Scientist: The target is phosphohistidine phosphatase from Pseudoalteromonas luteoviolacea: MKTLRLVRHAKSSWKDSSLDDFDRPLKPKGIARAGKLAATLGPLPDTQIVTSPAKRAIDTAKILHRGFAPKNDLLRCDALYTFDPESLIDAIMQCDECFNDICIVAHNPAITAVVNLLGAPNLNNVVTCGYVELSLNAYSWEQATTKKMNYIRHLFLD

The starting design is an 86-residue minibinder: MSPLGILFGQFVNYLEYMGDPNAKTLAAYIKAEDFDKALDLAVKLAKADILAKIAFTSILEEFVDDFEEDPELLKAEEQYKERMAQ

Predicted complex (target, then binder):
């Protein structure tokens, strides 16, 4: 059994219109909320965190990494900087088979579309710092888009 | 530029990323400062396409929070929510 954890990055700032989207930073509220999410989920020593390289996603992933205290360093994956649900699914399917518990930090609208496709209860939106947990009852991540996915829970902190 | 102009500008960026030709129409409304028409188009796209709905809703909610509930943004958010519920 494999565990898939999907996290939408924490709240980021739109106030500096001179920044490219890639470079938008987290807000203090977002930093605090990511810390609360990490503390709520507790230590997850066997989780591999894989993040979009966008500043807001990497910084969220770093906060989660401190709280989850996993054995492995976080990994950057350029393919996770996408708004397209098909591209996000492809990235999930290509995850290294040596990891049985993966936490992906990525972006809307792709995350909301993907969690609903994979069995979540038709969520209207995955909020910033929103967490969705699913399981894959299969040997390969390539089967992530099959009937083998099961919704476990979601956690949206206010 | 006003918070509404920046808001719709970010939705233009999303539409351009997705290859949606409505990006040019929305950009023209922003240049004209016709934010009523900009909102009309955003609602139309969100009703027709779930990805557009999630994208615009996400941008709008983040802007309302980031600009500390600017009155024009709150009014636009309320109008959007009412029309999406219809």
């Amino acid at each position: 059994m494999k565990t898939l954890r999907l996290v939408r990055h924490a709240k980021s700032s739109w106030k500096d219109s001179s920044l490219d989207d890639f470079d938008r930073p987290l807000k203090p509220k977002g930093i605090a909320r990511a810390g609360k999410l990490a503390a709520t989920l507790g230590p997850l020593p066997d989780t591999q965190i894989v993040t979009s390289p966008a500043k807001r996603a990497i910084d969220t992933a770093k906060i989660l990494h401190r709280g989850f205290a996993p054995k492995n360093d976080l990994l950057r994956c350029d393919a996770l900087y996408t708004f397209d649900p098909e591209s996000l699914i492809d990235a999930i399917m290509q995850c290294d088979e040596c990891f049985n518990d993966i936490c992906i930090v990525a972006h809307n609208p792709a995350i909301t579309a993907v969690v609903n496709l994979l069995g979540a209860p038709n969520l209207n939106n995955v909020v910033t710092c929103g967490y969705v947990e699913l399981s894959l009852n299969a040997y390969s991540w390539e089967q992530a888009t099959t009937k083998k996915m099961n919704y476990i829970r979601h956690l949206f902190l206010d | 530029m006003s918070p509404l102009g920046i808001l719709f500008g970010q939705f233009v960026n999303y539409l351009e990323y997705m290859g949606d030709p409505n990006a040019k129409t929305l950009a023209a409304y922003i240049k004209a400062e016709d934010f009523d028409k900009a909102l009309d188009l955003a609602v139309k796209l969100a009703k027709a396409d779930i990805l557009a709905k999630i994208a615009f809703t996400s941008i709008l909610e983040e802007f309302v929070d980031d600009f500390e509930e600017d009155p024009e943004l709150l009014k636009a958010e309320e109008q959007y929510k009412e029309r999406m519920a219809q």

Where do they meet?

Colleague: The binder uses helices 1 and 4. Its Leu51, Ile54 and Ala55 gather around target Pro109, Tyr17 lies against target Phe83, and several side chains surround target Trp14. Binder Glu62, Asp65 and Asp66 pair with a basic patch of target Arg8, Lys27 and Lys29. All structures and outcomes here are computed, not measured.

Scientist: What if the binder takes tyrosine 17 to histidine, glutamate 62 to asparagine and aspartate 66 to serine?

Colleague: Computed binding goes down. Salt bridges to target Arg8, Lys27 and Lys29 are lost, along with hydrogen bonds to Thr82 and the Trp14 loop. No single mutation can be blamed.

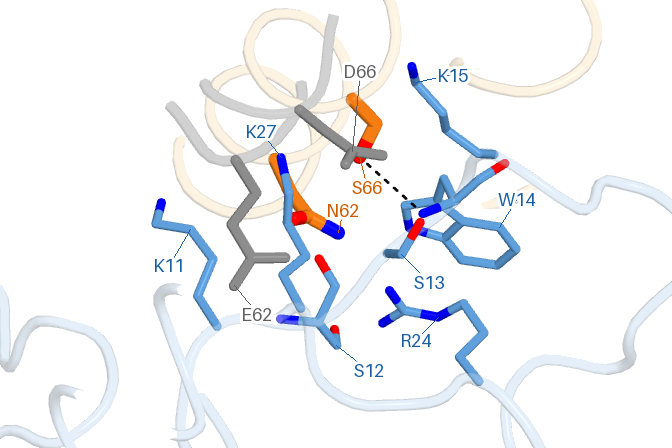
Aspartate 66 to serine and glutamate 62 to asparagine near target Trp14 and Lys27, with old side chains gray, new ones orange and target residues blue. Dashes in these pictures mark polar contacts in a single prediction; a bond that most other predictions lack is treated as absent in the text.

Scientist: From the start again, tyrosine 17 to arginine, serine 58 to aspartate and phenylalanine 63 to isoleucine?

Colleague: A large predicted loss. The binder cannot be placed reliably, so contacts offer no explanation.

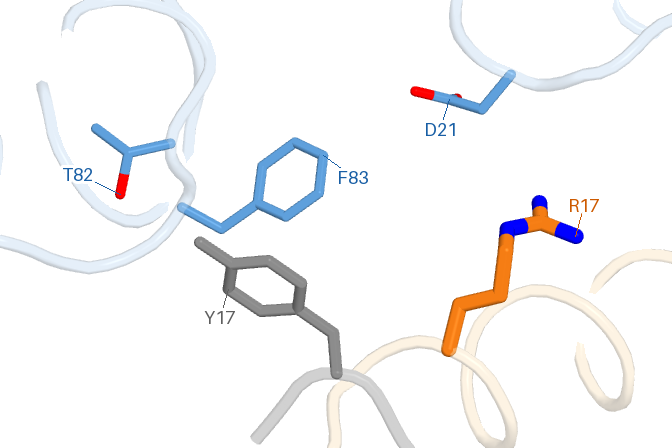
Tyrosine 17 to arginine, overlaid on the earlier pose, near target Thr82 and Phe83.

Scientist: And serine 58 to asparagine alone?

Colleague: Computed binding goes up sharply, and this becomes the working design. The serine, on helix 4, hydrogen-bonds only to target Asn108. Asparagine also reaches Arg8 and Asn125, probably because its longer amide offers separate donor and acceptor groups.

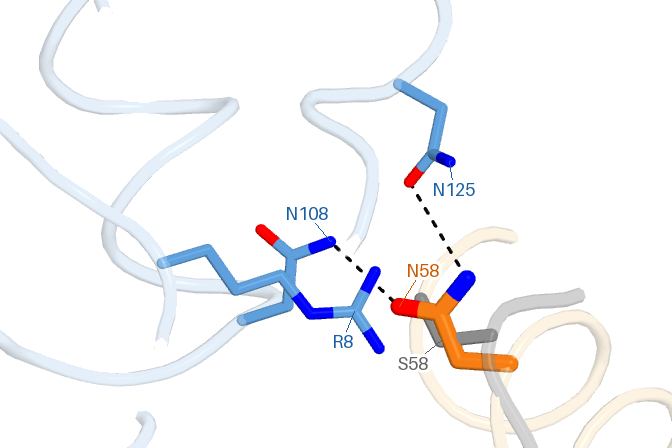
Serine 58 to asparagine with target Arg8, Asn108 and Asn125.

Scientist: Building on that, phenylalanine 63 to tyrosine?

Colleague: It is predicted to be harmful. Both rings rest on target Trp14, so the contacts don't show why the hydroxyl costs anything.

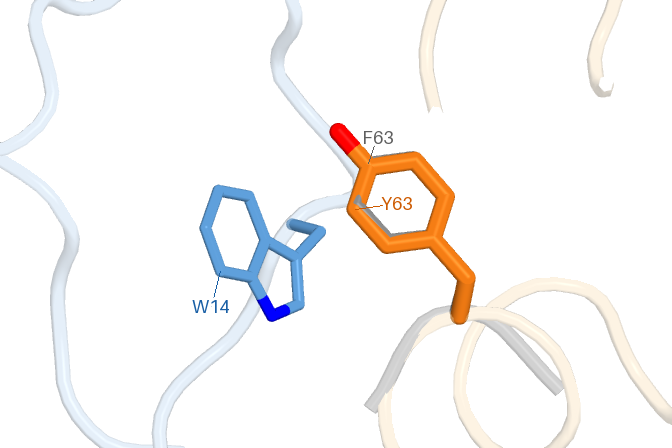
Phenylalanine 63 to tyrosine beside target Trp14.

Scientist: What about aspartate 66 to tryptophan?

Colleague: That is predicted to destabilize the complex. Tryptophan spreads over the target's Trp14 loop but cannot form the salt bridge to Lys27, and binder Glu62 loses its bridge to target Arg8. Bulk seems a poor substitute for charge here.

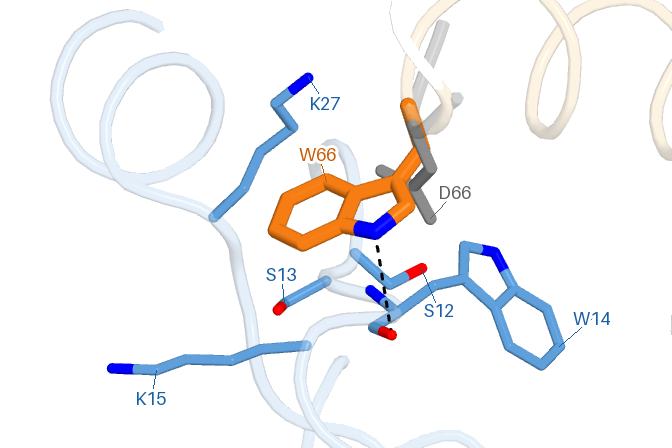
Aspartate 66 to tryptophan near target Trp14, Lys15 and Lys27.

Scientist: On helix 1, tyrosine 14 to alanine?

Colleague: Computed binding goes down steeply. The tyrosine spans target Phe83 and Pro109, while alanine reaches neither. Binder Tyr17 and Met18 also lose contacts, suggesting that the ring supports its neighbors.

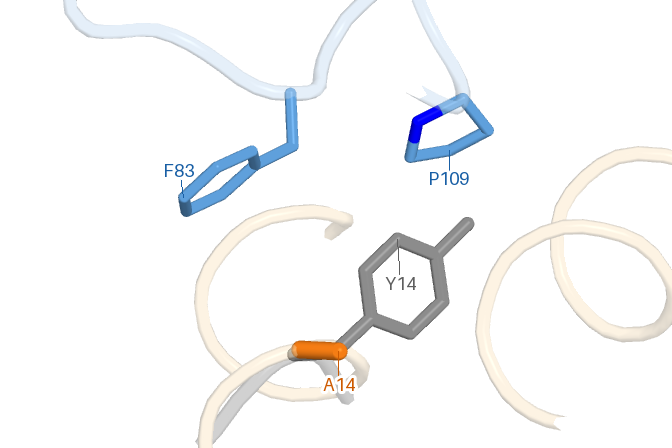
Tyrosine 14 to alanine with target Phe83 and Pro109.

Scientist: Next door, asparagine 13 to phenylalanine?

Colleague: A predicted gain, and it joins the working design. Asparagine has no lasting contact, whereas the ring lies against target Asp21 and Phe83, probably burying more surface. Binder Ile6, Gln10 and Tyr17 gain contacts too.

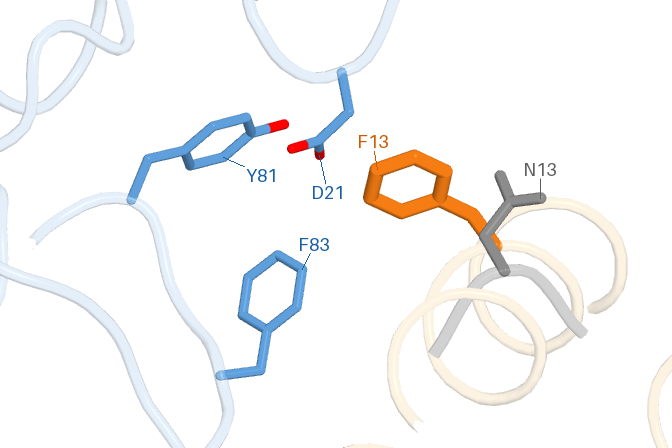
Asparagine 13 to phenylalanine near target Asp21, Tyr81 and Phe83.

Scientist: Then phenylalanine 13 to valine, phenylalanine 63 to isoleucine and aspartate 65 to glutamate?

Colleague: Computed binding holds about level, so the working design stays. Val13 loses target Phe83, Ile63 still meets target Trp14, and Glu65 adds a salt bridge to target Lys11. These effects may cancel.

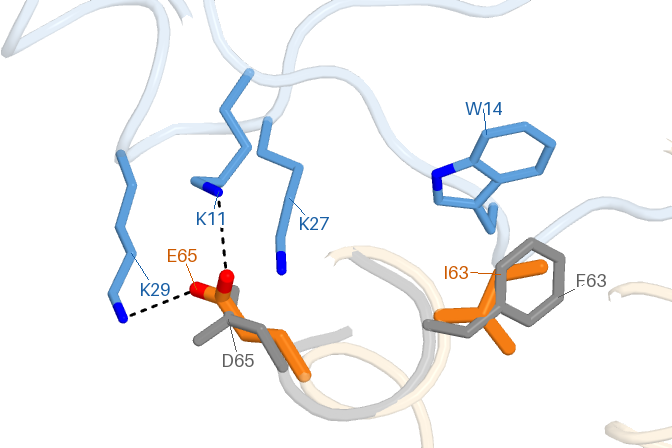
Aspartate 65 to glutamate and phenylalanine 63 to isoleucine with target Lys11, Trp14, Lys27 and Lys29.

Scientist: How about isoleucine 6 to arginine, phenylalanine 13 to glutamine and glutamate 62 to leucine?

Colleague: Together they are predicted to be harmful. Arg6 gains a hydrogen bond to the target's Trp14 backbone, but Gln13 gives up target Phe83, and Leu62 cannot keep glutamate's polar bonds to target Arg8 and Trp14.

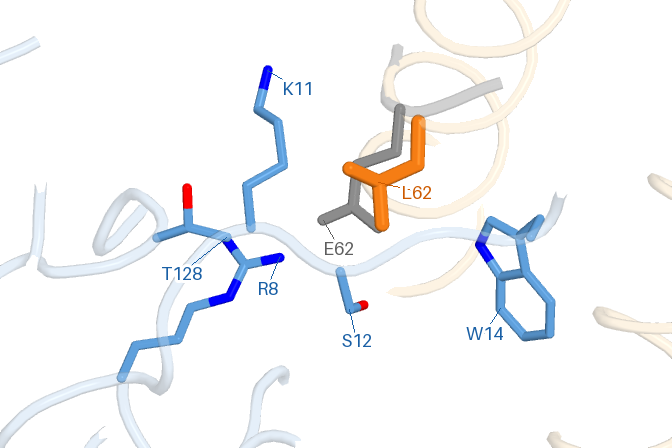
Glutamate 62 to leucine near target Arg8, Lys11 and Trp14.

Scientist: Glutamine 10 to lysine, glutamate 62 to phenylalanine and aspartate 66 to leucine?

Colleague: This design is predicted to destabilize the complex greatly. No dependable arrangement emerges. Removing two acids and adding a lysine may suit the basic patch poorly, but that is inference.

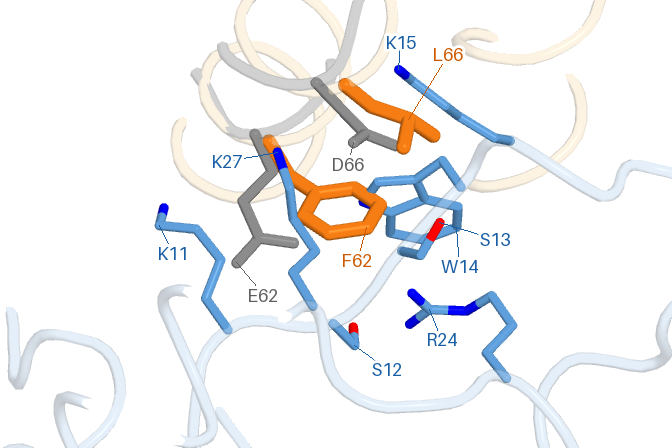
Aspartate 66 to leucine and glutamate 62 to phenylalanine, overlaid on the earlier pose, near target Trp14 and Lys27.

Scientist: What does tyrosine 17 to methionine do?

Colleague: It is predicted to be harmless, though it isn't carried forward. Hydrogen bonds to target Tyr81 and Thr82 disappear while contact with Phe83 remains, so nonpolar packing may be what matters here.

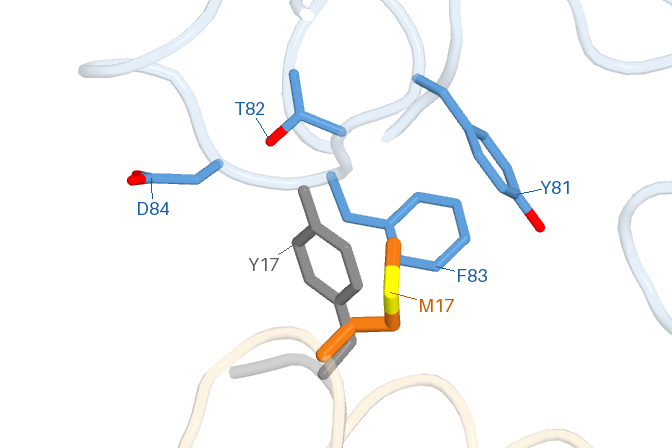
Tyrosine 17 to methionine with target Tyr81, Thr82 and Phe83.

Scientist: And methionine 1 to glutamine, glutamine 10 to glycine and phenylalanine 63 to valine?

Colleague: They are predicted to be helpful, and all enter the working design. Gln1 picks up target Ser17, Gly10 loses a hydrogen bond to target Asp21 and only grazes Trp14, and Val63 stays against that tryptophan. Binder Glu62 trades its bridge to target Arg8 for contact with Lys11. The contacts don't clearly explain the gain, and no mutation can take sole credit.

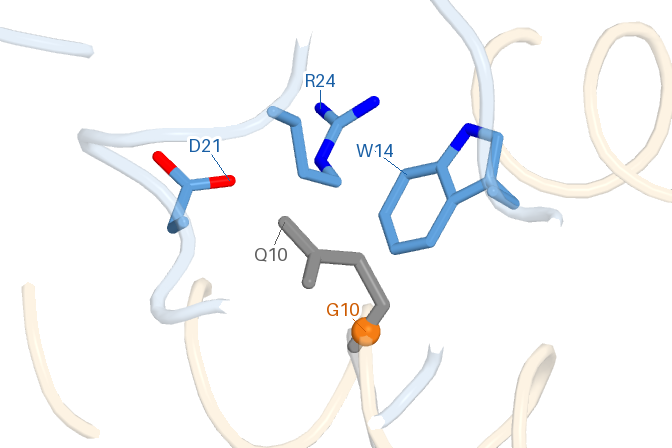
Glutamine 10 to glycine near target Trp14, Asp21 and Arg24.

Scientist: From there, valine 63 to tyrosine?

Colleague: Computed binding goes down. Tyrosine also touches target Trp14, and the Glu62 bridge returns, but binder Gln1, Ile6 and Asn58 each lose a contact. Since tyrosine also trails phenylalanine, its hydroxyl may fit poorly here.

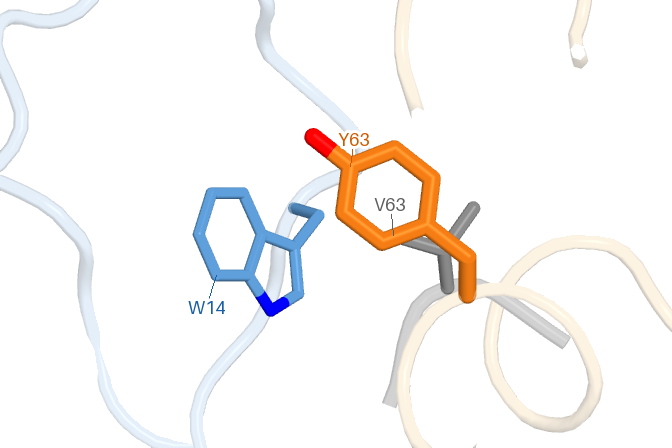
Valine 63 to tyrosine beside target Trp14.

Scientist: Glutamate 62 to lysine?

Colleague: A predicted loss. Like glutamate, lysine touches target Ser12 and Trp14, but it drops the hydrogen bond to the tryptophan and brings positive charge near target Arg8 and Arg24, which probably repel it.

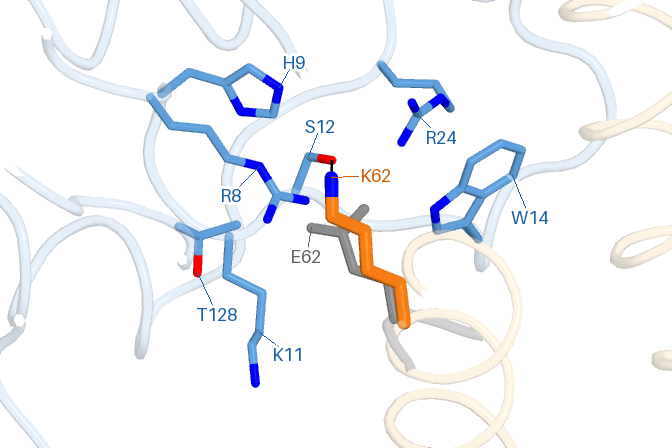
Glutamate 62 to lysine with target Arg8, Ser12, Trp14 and Arg24.

Scientist: What of tyrosine 14 to leucine, methionine 18 to valine and aspartate 66 to leucine?

Colleague: Computed binding goes far down. Leu14 keeps target Phe83 but misses Pro109, Val18 loses target Phe83 and Asp84, and Leu66 forfeits the bridge to target Lys27. That echoes the single mutations at 14 and 66, though each share is unknown.

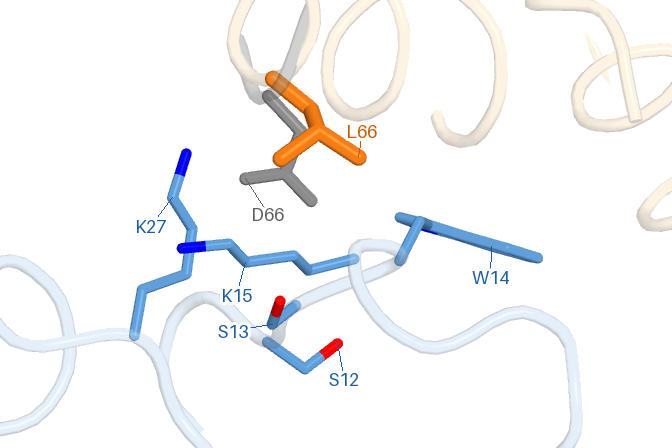
Aspartate 66 to leucine near target Trp14, Lys15 and Lys27.

Scientist: Aspartate 65 to tyrosine?

Colleague: Little predicted change, so aspartate stays. Its bridges to target Lys27 and Lys29 give way to a ring lying against those lysines and Lys11, which may compensate.

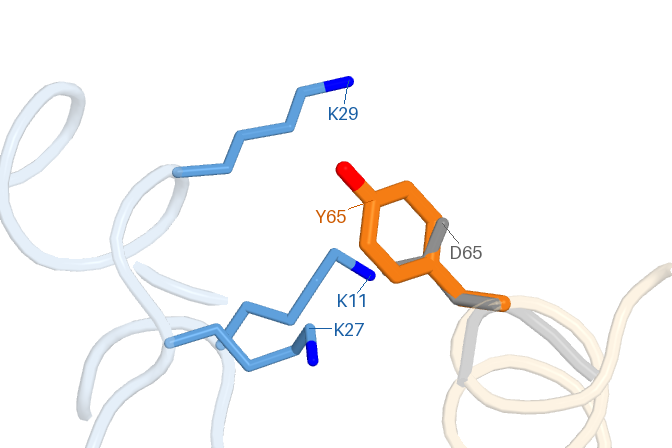
Aspartate 65 to tyrosine with target Lys11, Lys27 and Lys29.

Scientist: And isoleucine 6 to valine?

Colleague: It is predicted to be neutral and isn't kept. The shorter side chain holds target Trp14 and releases Ser17, apparently a minor contact.

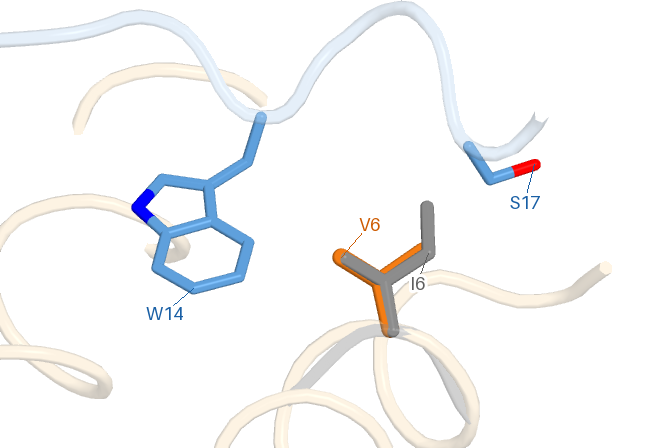
Isoleucine 6 to valine near target Trp14 and Ser17.

Scientist: What about leucine 51 to lysine, isoleucine 54 to asparagine and phenylalanine 67 to glutamate?

Colleague: The predicted loss is large. Lys51 forms salt bridges with target Asp84 and Glu86, and Glu67 with target Lys15. However, packing around target Pro85, Pro109 and Thr112 thins, and binder Tyr14 loses both its partners. Charge pairs apparently cannot replace that hydrophobic cluster.

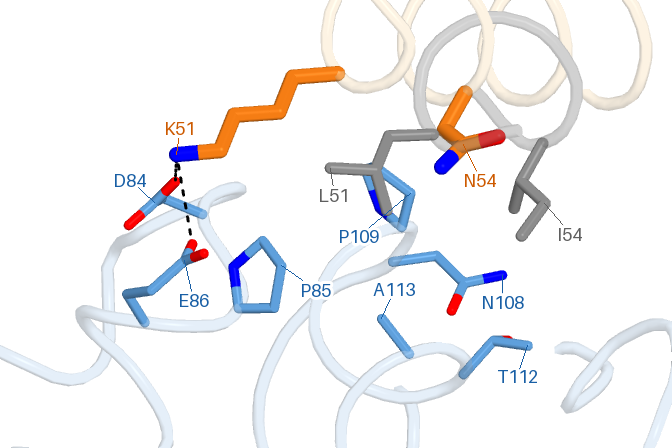
Isoleucine 54 to asparagine and leucine 51 to lysine near target Asp84, Pro85, Glu86 and Pro109.

Scientist: Which design comes out best?

Colleague: The one combining serine 58 to asparagine, asparagine 13 to phenylalanine, methionine 1 to glutamine, glutamine 10 to glycine and phenylalanine 63 to valine. Its computed binding is far above the start's, and its interface is confidently predicted.

Its sequence is: QSPLGILFGGFVFYLEYMGDPNAKTLAAYIKAEDFDKALDLAVKLAKADILAKIAFTNILEEVVDDFEEDPELLKAEEQYKERMAQ

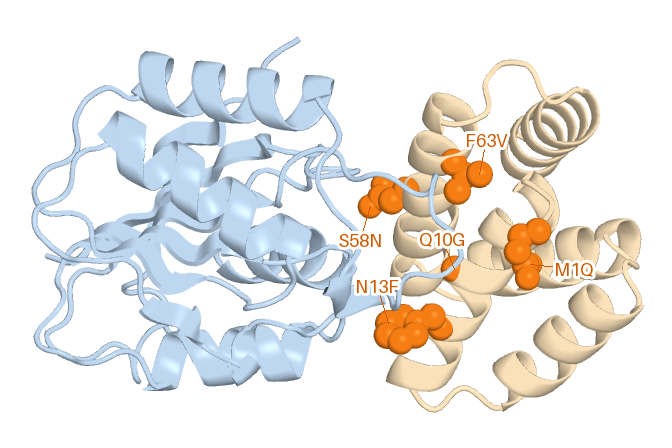
The final complex, with the target pale blue, the binder pale orange and side chains that differ from the start as orange spheres.

Scientist: So what does this target want from a binder?

Colleague: The predictions favor hydrophobic cover over target Phe83, Pro85 and Pro109, with aromatic rings at binder positions 13 and 14 and, on evidence from combined mutations, nonpolar side chains at 18, 51 and 54. They favor asparagine at 58, linking target Arg8, Asn108 and Asn125, and acids at 62 and 66 facing the basic residues around target Trp14.

Binder position 63 accepts phenylalanine and, alongside other mutations, valine or isoleucine. Position 6 tolerates valine, 17 methionine and 65 tyrosine. The predictions argue against shrinking 14, placing positive charge at 62 or tyrosine at 63, removing the acid at 66, and trading the hydrophobic cluster for salt bridges.